Fitting an antibody to a bacterial transcriptional regulator

How does an antibody grip a surface where charged and greasy groups sit side by side? This site on an Agrobacterium transcriptional regulator (the sequence may be just one domain) has a pair of arginines, several acidic side chains and an exposed tryptophan, spread over helices and loops. A binder must cover the nonpolar parts while compensating the polar ones for the water they lose. Every structure and effect described here is a model's prediction, plausible but untested by experiment.

The target sequence: MNTEELTTVFKMHTVGQTTFTRRMAILMADWFNDTPKGITLKLEAAKLIPEGSWDWFCENGGITVDHIKQVRQERIGGAA

The starting antibody Fv: VH: EVKLVESGPELKKPGETVKISCKASGFTYTKYYMNWVKQAPGKGLKWMGWIRTDTGRTTYADDFKGRFAFSLETSASTAYLQINNLKNEDTATYFCARFLGRDADDSYWGQGTTLTVSS VL: DIVMTQAPATLSVTPGDRVSLSCRASQSILNYLYWYQQKSHESPRLLLKYVSTLVSGIPSRFSGSGSGSDFTLTINSVEPEDVGMYYCQNSESFRVTFGGGTKLEIK

In silico complex, binder last:
């Protein structure tokens, strides 16, 4: 993906949001066929989210396979 | 043993500045997030933001952008909260805290610094 | 920011009662939900991490349940020492938020 495409999809996923979440990282990773780490670091590099956001996720519980499964299941079922 | 010790109570007037300290001991100071939390008298906990102890990078909650500044003195393993142009609504207890993280089984909180702003 | 809503604001109970405290998030926070107890004139104390995992040293009468955006703290049999404030905390994003708290009182 390029920076313009990344920015467009980021804005689409963050409508009505004031903070970047692990859920958003997972959803964007699925959209781009990337990893939550890969997407988060690209968003940091594009200055769309604060530098150090991935480090924060790592320090505060990470993103596990079970988290990814939960996000995907919530998307299918329409849960919040 | 991990320990966070804050500076003592402060009595201030509107318009003044206060600087509250939080000294850490017993863990690697430069590799975690130090959070600041406000609790007004009779009110709940309100997250103010954090400072990353190895880089000094900060994040502030929206209500605390402006008059509030976090800083570090890494040589003394100490974090600071500075509040400029004090207002009566700044009257509160201020906690420093290391929340649950990768290298901790628990959260760690300072004892709280009581700030009274009164004309 | 993710808004955390706690209910009720105050619980007045008799020792031995089973009580439940509600915490709801404005969106899914997965399992990044923590519960704190704060007694009068003390710092908060972590009770439960990741929704339901009891912190070492916390009595087993405390338990947590829920997922996604709806969470419950349960005290199986309230003791007089449980008087205090209870807060839920969201850590799903780096902008941490707390609920407004539930005050637990003993009659």
């Amino acid at each position: 993906m390029n920076t313009e495409e990344l920015t467009t999809v980021f804005k689409m996923h963050t409508v009505g949001q004031t903070t970047f979440t692990r859920r958003m990282a997972i959803l964007m990773a699925d959209w781009f066929n990337d990893t939550p780490k890969g997407i988060t670091l690209k968003l940091e590099a594009a200055k769309l989210i604060p530098e150090g956001s991935w480090d924060w996720f790592c320090e505060n519980g990470g993103i596990t396979v079970d988290h990814i499964k939960q996000v995907r299941q919530e998307r299918i079922g329409g849960a919040a | 043993e991990v320990k966070l010790v804050e500076s003592g109570p402060e009595l201030k007037k509107p318009g003044e500045t206060v600087k509250i300290s939080c000294k850490a001991s017993g863990f690697t100071y430069t590799k975690y997030y130090m959070n600041w939390v406000k609790q007004a008298p009779g009110k709940g906990l309100k997250w103010m933001g954090w400072i990353r102890t190895d880089t000094g990078r900060t994040t502030y909650a929206d209500d605390f952008k402006g008059r509030f500044a976090f800083s570090l003195e890494t040589s003394a393993s100490t974090a600071y909260l500075q509040i400029n142009n004090l207002k009566n609504e700044d009257t509160a207890t201020y906690f420093c805290a290391r929340f649950l993280g990768r290298d901790a089984d628990d959260s760690y909180w300072g004892q709280g610094t009581t700030l009274t702003v009164s004309s | 920011d993710i808004v955390m809503t706690q209910a009720p604001a105050t619980l007045s109970v008799t020792p031995g009662d089973r009580v439940s405290l509600s915490c709801r998030a404005s969106q899914s926070i997965l399992n990044y939900l923590y519960w704190y107890q704060q007694k009068s004139h003390e710092s908060p104390r972590l009770l439960l991490k990741y929704v339901s995992t009891l912190v070492s040293g916390i009595p087993s009468r405390f338990s947590g349940s829920g997922s996604g955006s709806d969470f419950t703290l349960t005290i199986n049999s309230v003791e007089p020492e449980d008087v205090g404030m209870y807060y839920c905390q969201n850590s799903e994003s780096f902008r941490v938020t707390f609920g407004g708290g539930t005050k637990l009182e003993i009659k």

Numbering is sequential along each chain. At the start, the heavy chain meets target Glu51, Asp55, Trp56 and Glu59, while the light chain reaches from the Thr19 loop across Arg22 to the helix bearing His67. Each mutant is compared with the parent sequence, the best design up to that point.

1. Light L30M and S93D come together. Leu30 lies against target His67, Gln70 and Val71, while Ser93 hydrogen-bonds to target Thr19 and touches Thr21. The predicted effect is strongly negative, and the parent stays. The model cannot place this mutant reliably, so there are no new contacts to interpret, and neither mutation can be blamed alone.

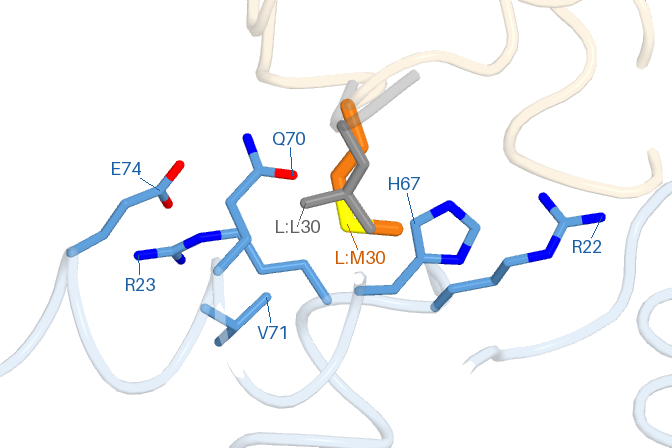
Light L30M beside target His67, Gln70 and Val71, with the old side chain gray, the new one orange and target residues blue. Here and below, any dashes link polar atoms that lie close in one sampled model; only those that persist from model to model count as bonds in the text.

2. Heavy G101S is paired with light F94I. Gly101 only grazes target Glu59, and Phe94 rests on target Pro50 and Trp56. This mutant is predicted to bind better and becomes the parent sequence. Ser101 brushes Glu59 and Asn60, while Ile94 keeps both of phenylalanine's partners. An aromatic ring seems unnecessary at light 94, but these small differences do not reveal which mutation brings the gain.

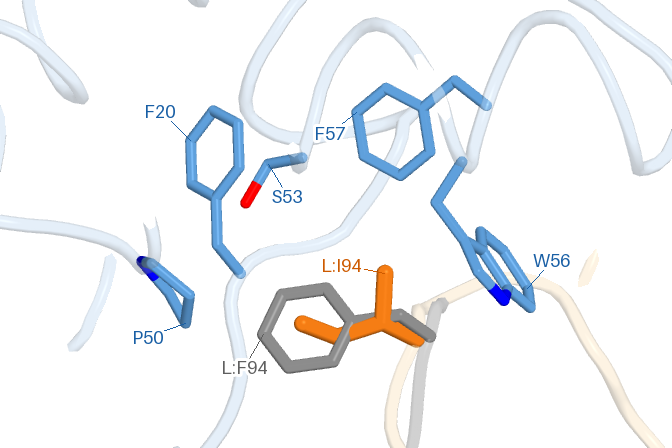
Light F94I among target Pro50, Ser53 and Trp56.

3. Heavy S101V replaces the serine at the fringe of target Glu59 and Asn60. It is expected to hurt and is dropped. Valine only skims Glu59, and light Asp1 loses a hydrogen bond to target Thr18. A branched, nonpolar side chain may suit this polar edge poorly, though the contacts offer little evidence.

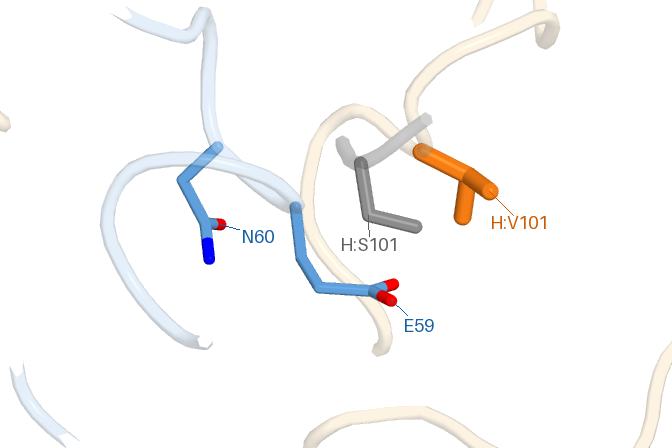
Heavy S101V near target Glu59 and Asn60.

4. Light L30M now comes alone, changing the leucine that covers target His67, Gln70 and Val71. The mutant is a poorer predicted binder, so leucine stays. Methionine keeps His67 and Gln70 but misses Val71, and light Tyr50 leaves target Gly61. Leucine's branched shape probably fits this helix face better. The setback is milder than in mutant 1, hinting that S93D added harm there, although the parents differ.

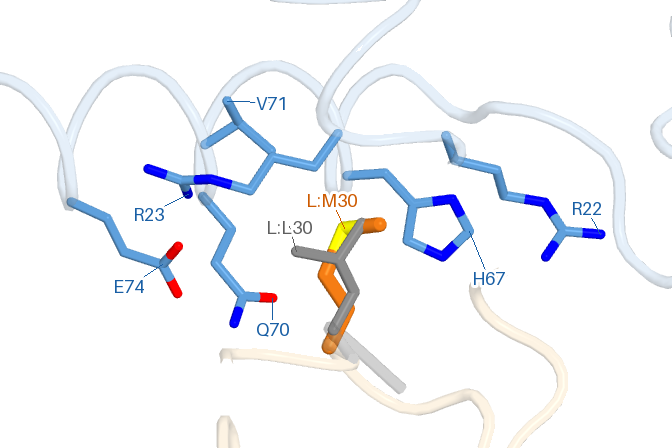
Light L30M facing target His67, Gln70 and Val71.

5. Light Y32F and R95P are combined. Tyr32 sits against target Arg22, Gly61 and His67, hydrogen-bonding to Arg22, His67 and the Gly62 backbone, while Arg95 leans on target Thr19. The predicted effect is negative, and neither is kept. Phe32 preserves the packing without the hydrogen bonds, and Pro95 makes no lasting target contact. Heavy Trp50 gains contacts while heavy Tyr33 loses its packing on target Trp56. Either the missing hydroxyl or a proline-constrained loop could be responsible.

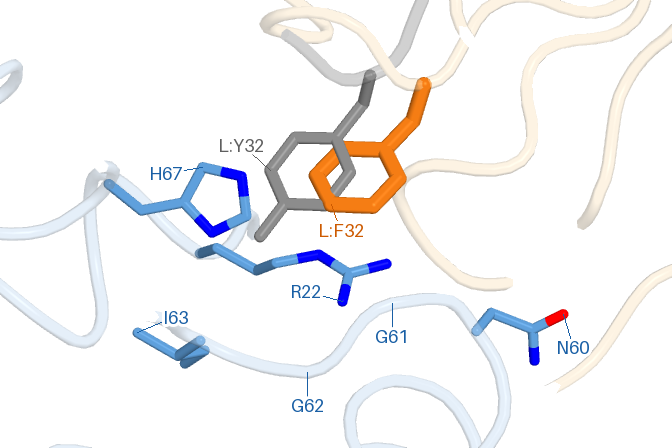
Light Y32F among target Arg22, Gly61, Gly62 and His67.

6. Light Y32K changes only that tyrosine, with its ring and hydroxyl among target Arg22, Gly61, Gly62 and His67. The mutant is predicted to bind worse, and the parent stands. Lysine touches Arg22 and Gly61 and hydrogen-bonds to the Gly61 backbone, but loses His67. Placing a positive charge beside Arg22 is a likely cost.

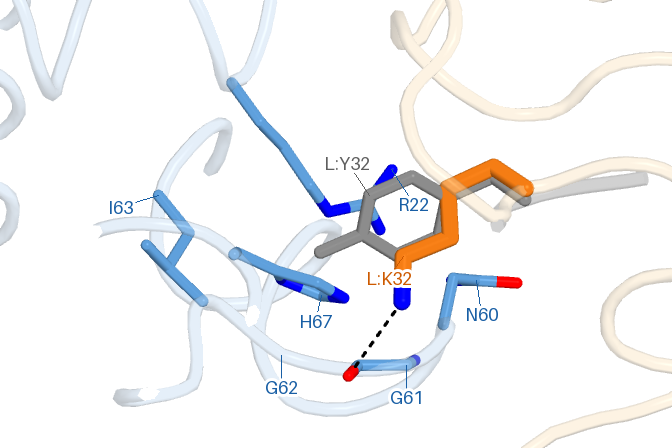
Light Y32K next to target Arg22, Gly61 and His67.

7. Light S28F swaps out a serine that hydrogen-bonds to target Glu74. The predicted effect is positive, and Phe28 joins the parent sequence. The ring settles against target Arg23, light Leu30 picks up Arg22, and light Gln27 shifts from target Gln17 to Thr18 and Thr19. Light Asp1 loses its bonds to Thr18. Covering an arginine's long side chain may be worth more than exposed hydrogen bonds, for which water competes.

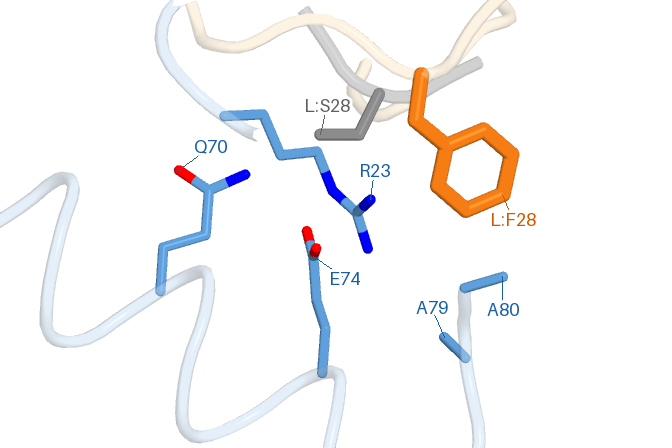
Light S28F near target Arg23 and Glu74.

8. Light Y32V shortens the tyrosine, which in this parent contacts target Arg22, Gly61 and His67 and hydrogen-bonds to the Gly61 and Gly62 backbone. The change is expected to help and is carried forward. Valine touches just Arg22 and Gly61, but light Leu30 gains target Gln70 and Val71, and light Tyr50 gains Gly61, while a few contacts elsewhere lapse. A compact side chain without lysine's charge may let its neighbours settle closer.

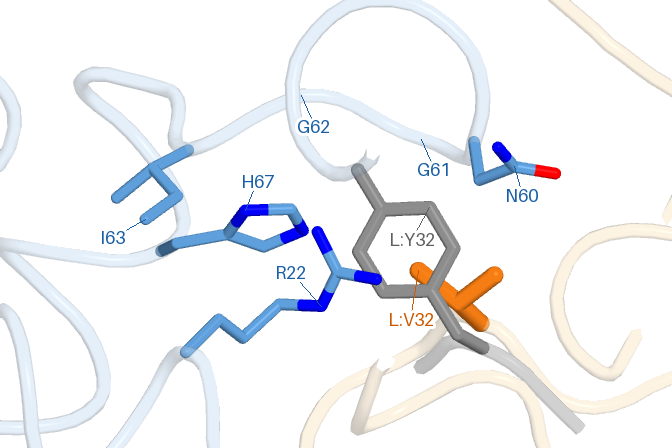
Light Y32V beside target Arg22, Gly61 and His67.

9. Light S91D alters a serine that touches target Trp56 and hydrogen-bonds through its backbone to target Arg22. The result is a poorer predicted binder, so serine remains. Aspartate keeps both interactions and adds a salt bridge to Arg22, yet light Phe28, Leu30 and Tyr50 lose target Arg23, Val71 and Gly61, respectively. Light Glu92 already pairs with Arg22, so another acid may not repay the disturbed packing.

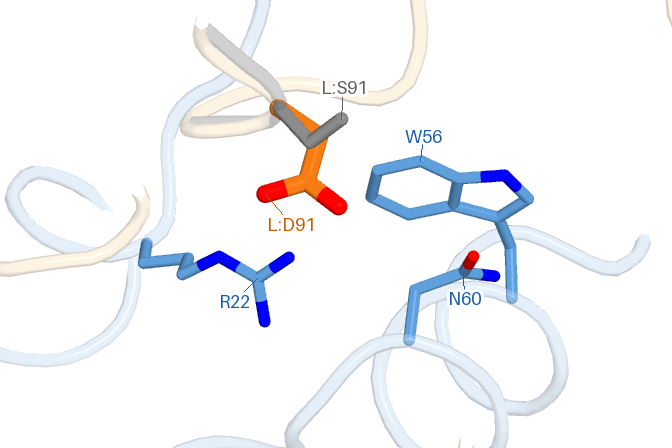
Light S91D with target Arg22, Trp56 and Asn60.

10. Heavy M34L changes a methionine with no persistent target contact. The predicted effect is neutral, and the parent is retained. Leucine also stays clear of the target, as might be expected for a conservative swap at a position that usually faces the antibody's core.

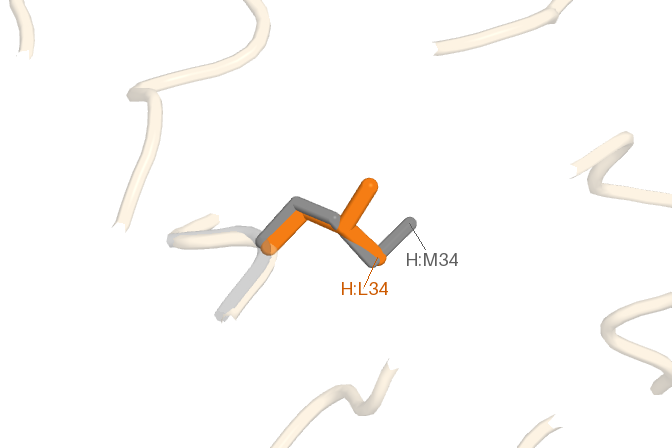
Heavy M34L, with no target residue close enough to draw.

11. Light I29Q replaces an isoleucine that scarcely reaches target Gln70. It is predicted to bind worse and is set aside. Glutamine is just as peripheral, but light Leu30 loses target Val71, light Ser91 loses Trp56, and light Glu92 trades its Arg22 salt bridge for a backbone hydrogen bond. Isoleucine probably anchors its loop from within, a job a polar residue does poorly.

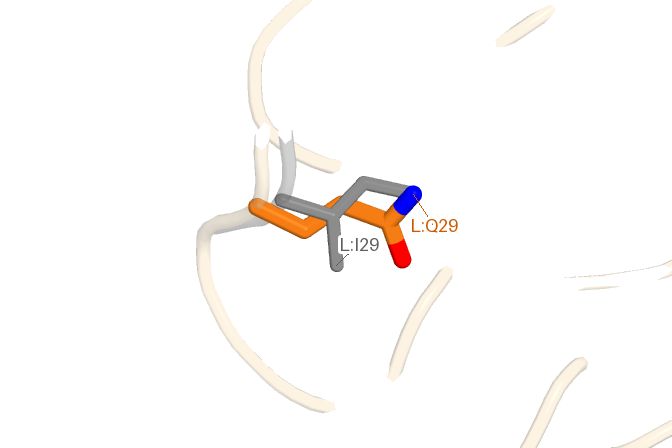
Light I29Q, with no target residue near enough to show.

12. Light V32F accompanies light I94M. Val32 contacts target Arg22 and Gly61, and Ile94 contacts target Trp56. Predicted binding is about unchanged, so the parent stays. Phe32 adds His67 and Met94 adds Ser53, but the Val71 and Gly61 contacts of light Leu30 and Tyr50 disappear, along with the salt bridge from light Glu92. Gains and losses may simply cancel.

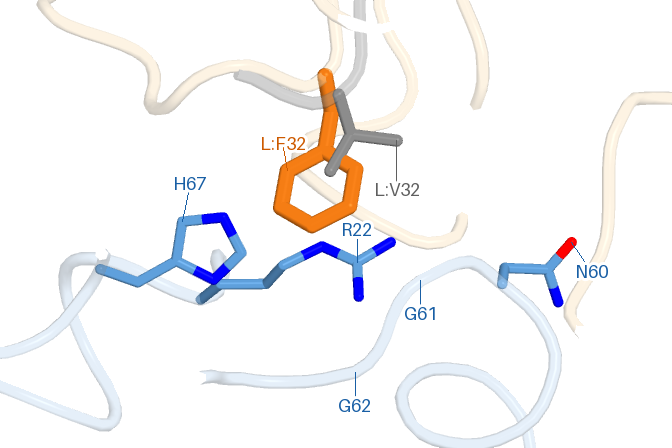
Light V32F among target Arg22, Gly61 and His67.

13. Light F28L and Y50E remove the rings lying on target Arg23 and Gly61, respectively. Together they are expected to hurt, and both are discarded. Leu28 still covers Arg23, but Glu50 hardly reaches Gly61. New heavy-chain bonds to target Asp55 come with the loss of the Val71 contact and the light Glu92 salt bridge. Glutamate may be a poor cover for glycine's exposed backbone, though the leucine could also contribute.

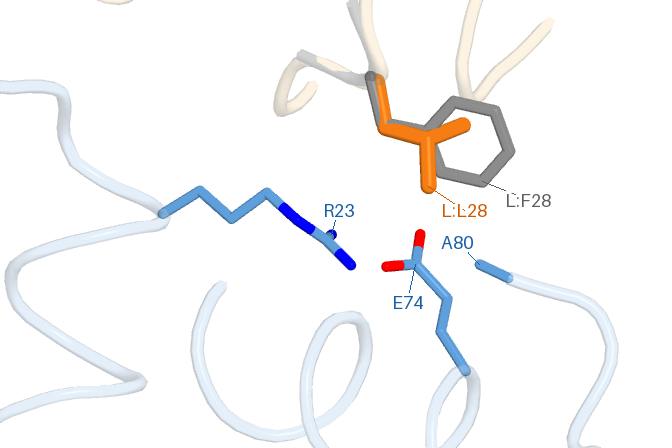
Light F28L near target Arg23 and Glu74.

14. Heavy R57K comes with light I94K. Arg57 lies along target Glu51, forming a salt bridge and a hydrogen bond to its backbone, while Ile94 rests on target Trp56. This mutant is predicted to bind far worse and is not kept. Lys57 makes only glancing contact with Glu51, and Lys94 stays on Trp56, while light-chain interactions with Arg22, Arg23 and Val71 are lost. Lysine may fail to copy arginine's broad hydrogen-bonding head, and a charge at the nonpolar light 94 site may also be costly.

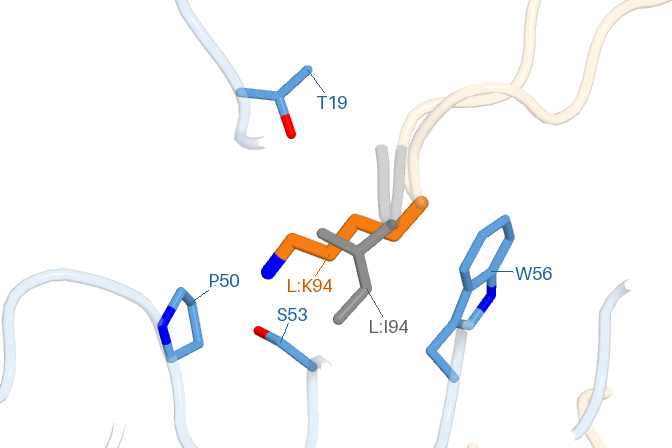
Light I94K beside target Pro50, Ser53 and Trp56.

15. Light L30Y and R95Y each introduce a tyrosine. Leu30 now spans target Arg22, Arg23, His67, Gln70 and Val71, whereas Arg95 just brushes target Thr19. The predicted effect is negative, leaving the parent in place. Tyr95 rests on Thr19, while Tyr30 reaches Asp66, His67 and Gln70 but abandons both arginines and Val71. Light Asn31 loses its hydrogen bond to His67, and light Val32 and Glu92 lose interactions with Arg22. The ring may be too bulky for leucine's niche, although the two mutations are not separated.

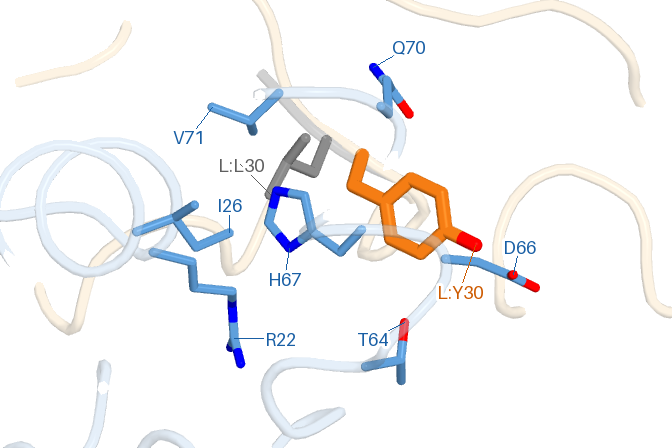
Light L30Y among target Arg22, Asp66, His67, Gln70 and Val71.

16. Light I94W enlarges the isoleucine that sits on target Trp56. It is expected neither to help nor to hurt, so Ile94 stays. Tryptophan spreads over target Phe20, Ile49, Pro50, Ser53, Trp56 and Phe57, and heavy Tyr33 and Arg52 gain bonds to target Asp55. There is apparently room for a large ring, and the contacts do not explain why filling it brings no gain.

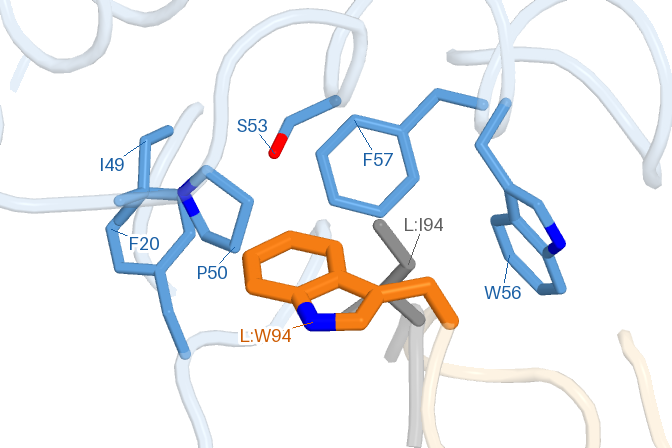
Light I94W among target Phe20, Ile49, Pro50, Trp56 and Phe57.

17. Light Y50I is paired with light E92D. Tyr50 covers target Gly61. Glu92 lies on target Thr21 and Arg22, forms a salt bridge with Arg22, and hydrogen-bonds to the Arg22 and Arg23 backbone. The mutant is a much poorer predicted binder and is dropped. Ile50 has no stable target contact. Asp92 keeps the salt bridge and the backbone-to-backbone bond, but not the side chain's bonds to the target backbone. Light Asn31 and Ser91 also lose His67 and Trp56. Both replacements may be too short for their jobs.

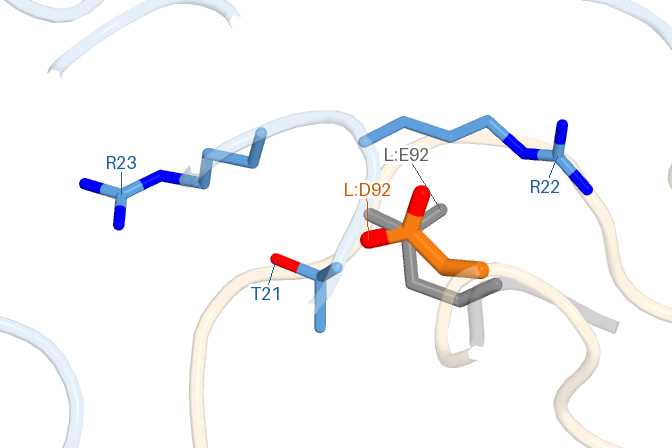
Light E92D beside target Thr21, Arg22 and Arg23.

The best design overall is mutant 8, carrying heavy G101S and light S28F, Y32V and F94I. It is predicted to bind far better than the starting antibody, with a confidently modelled interface.

Its sequence: VH: EVKLVESGPELKKPGETVKISCKASGFTYTKYYMNWVKQAPGKGLKWMGWIRTDTGRTTYADDFKGRFAFSLETSASTAYLQINNLKNEDTATYFCARFLSRDADDSYWGQGTTLTVSS VL: DIVMTQAPATLSVTPGDRVSLSCRASQFILNVLYWYQQKSHESPRLLLKYVSTLVSGIPSRFSGSGSGSDFTLTINSVEPEDVGMYYCQNSESIRVTFGGGTKLEIK

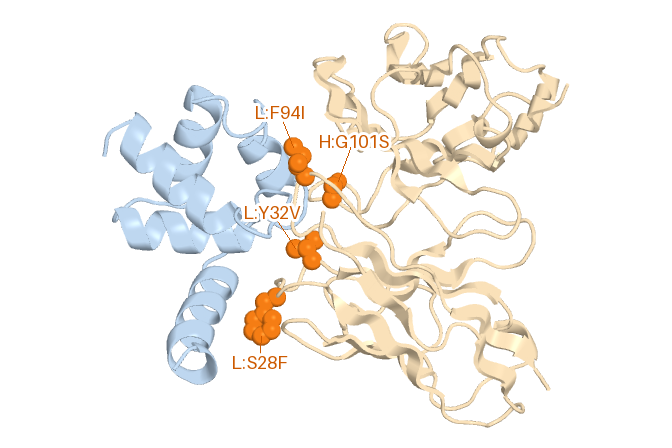
The final complex, with the target pale blue, the antibody pale orange and the side chains that differ from the start as orange spheres.

So what does this target want? The predictions favor nonpolar cover around its arginines: phenylalanine at light 28 on Arg23, leucine at light 30 reaching across to Val71, and a compact valine at light 32, all beside a hydrophobic light Ile29. Target Trp56 is covered by heavy Tyr33 and Trp50 and by light 94, where isoleucine does as well as tryptophan.

The favored design also keeps precise polar partners. Light Glu92 grips target Arg22 and the adjoining backbone, heavy Arg57 holds Glu51, and heavy Arg52 and Arg102 meet Glu59. Light Asn31 and Ser93 hydrogen-bond to target His67 and Thr19, and light Tyr50 covers Gly61. Changes at heavy 57 and light 50, 92 and 93 all fare poorly, but only as parts of pairs, so their individual importance is uncertain.

The predictions argue against lysine at light 32, aspartate at light 91, glutamine at light 29, methionine at light 30 and valine at heavy 101. An extra salt bridge or a larger contact patch is no guarantee of better predicted binding here, especially when it unsettles the packing next door.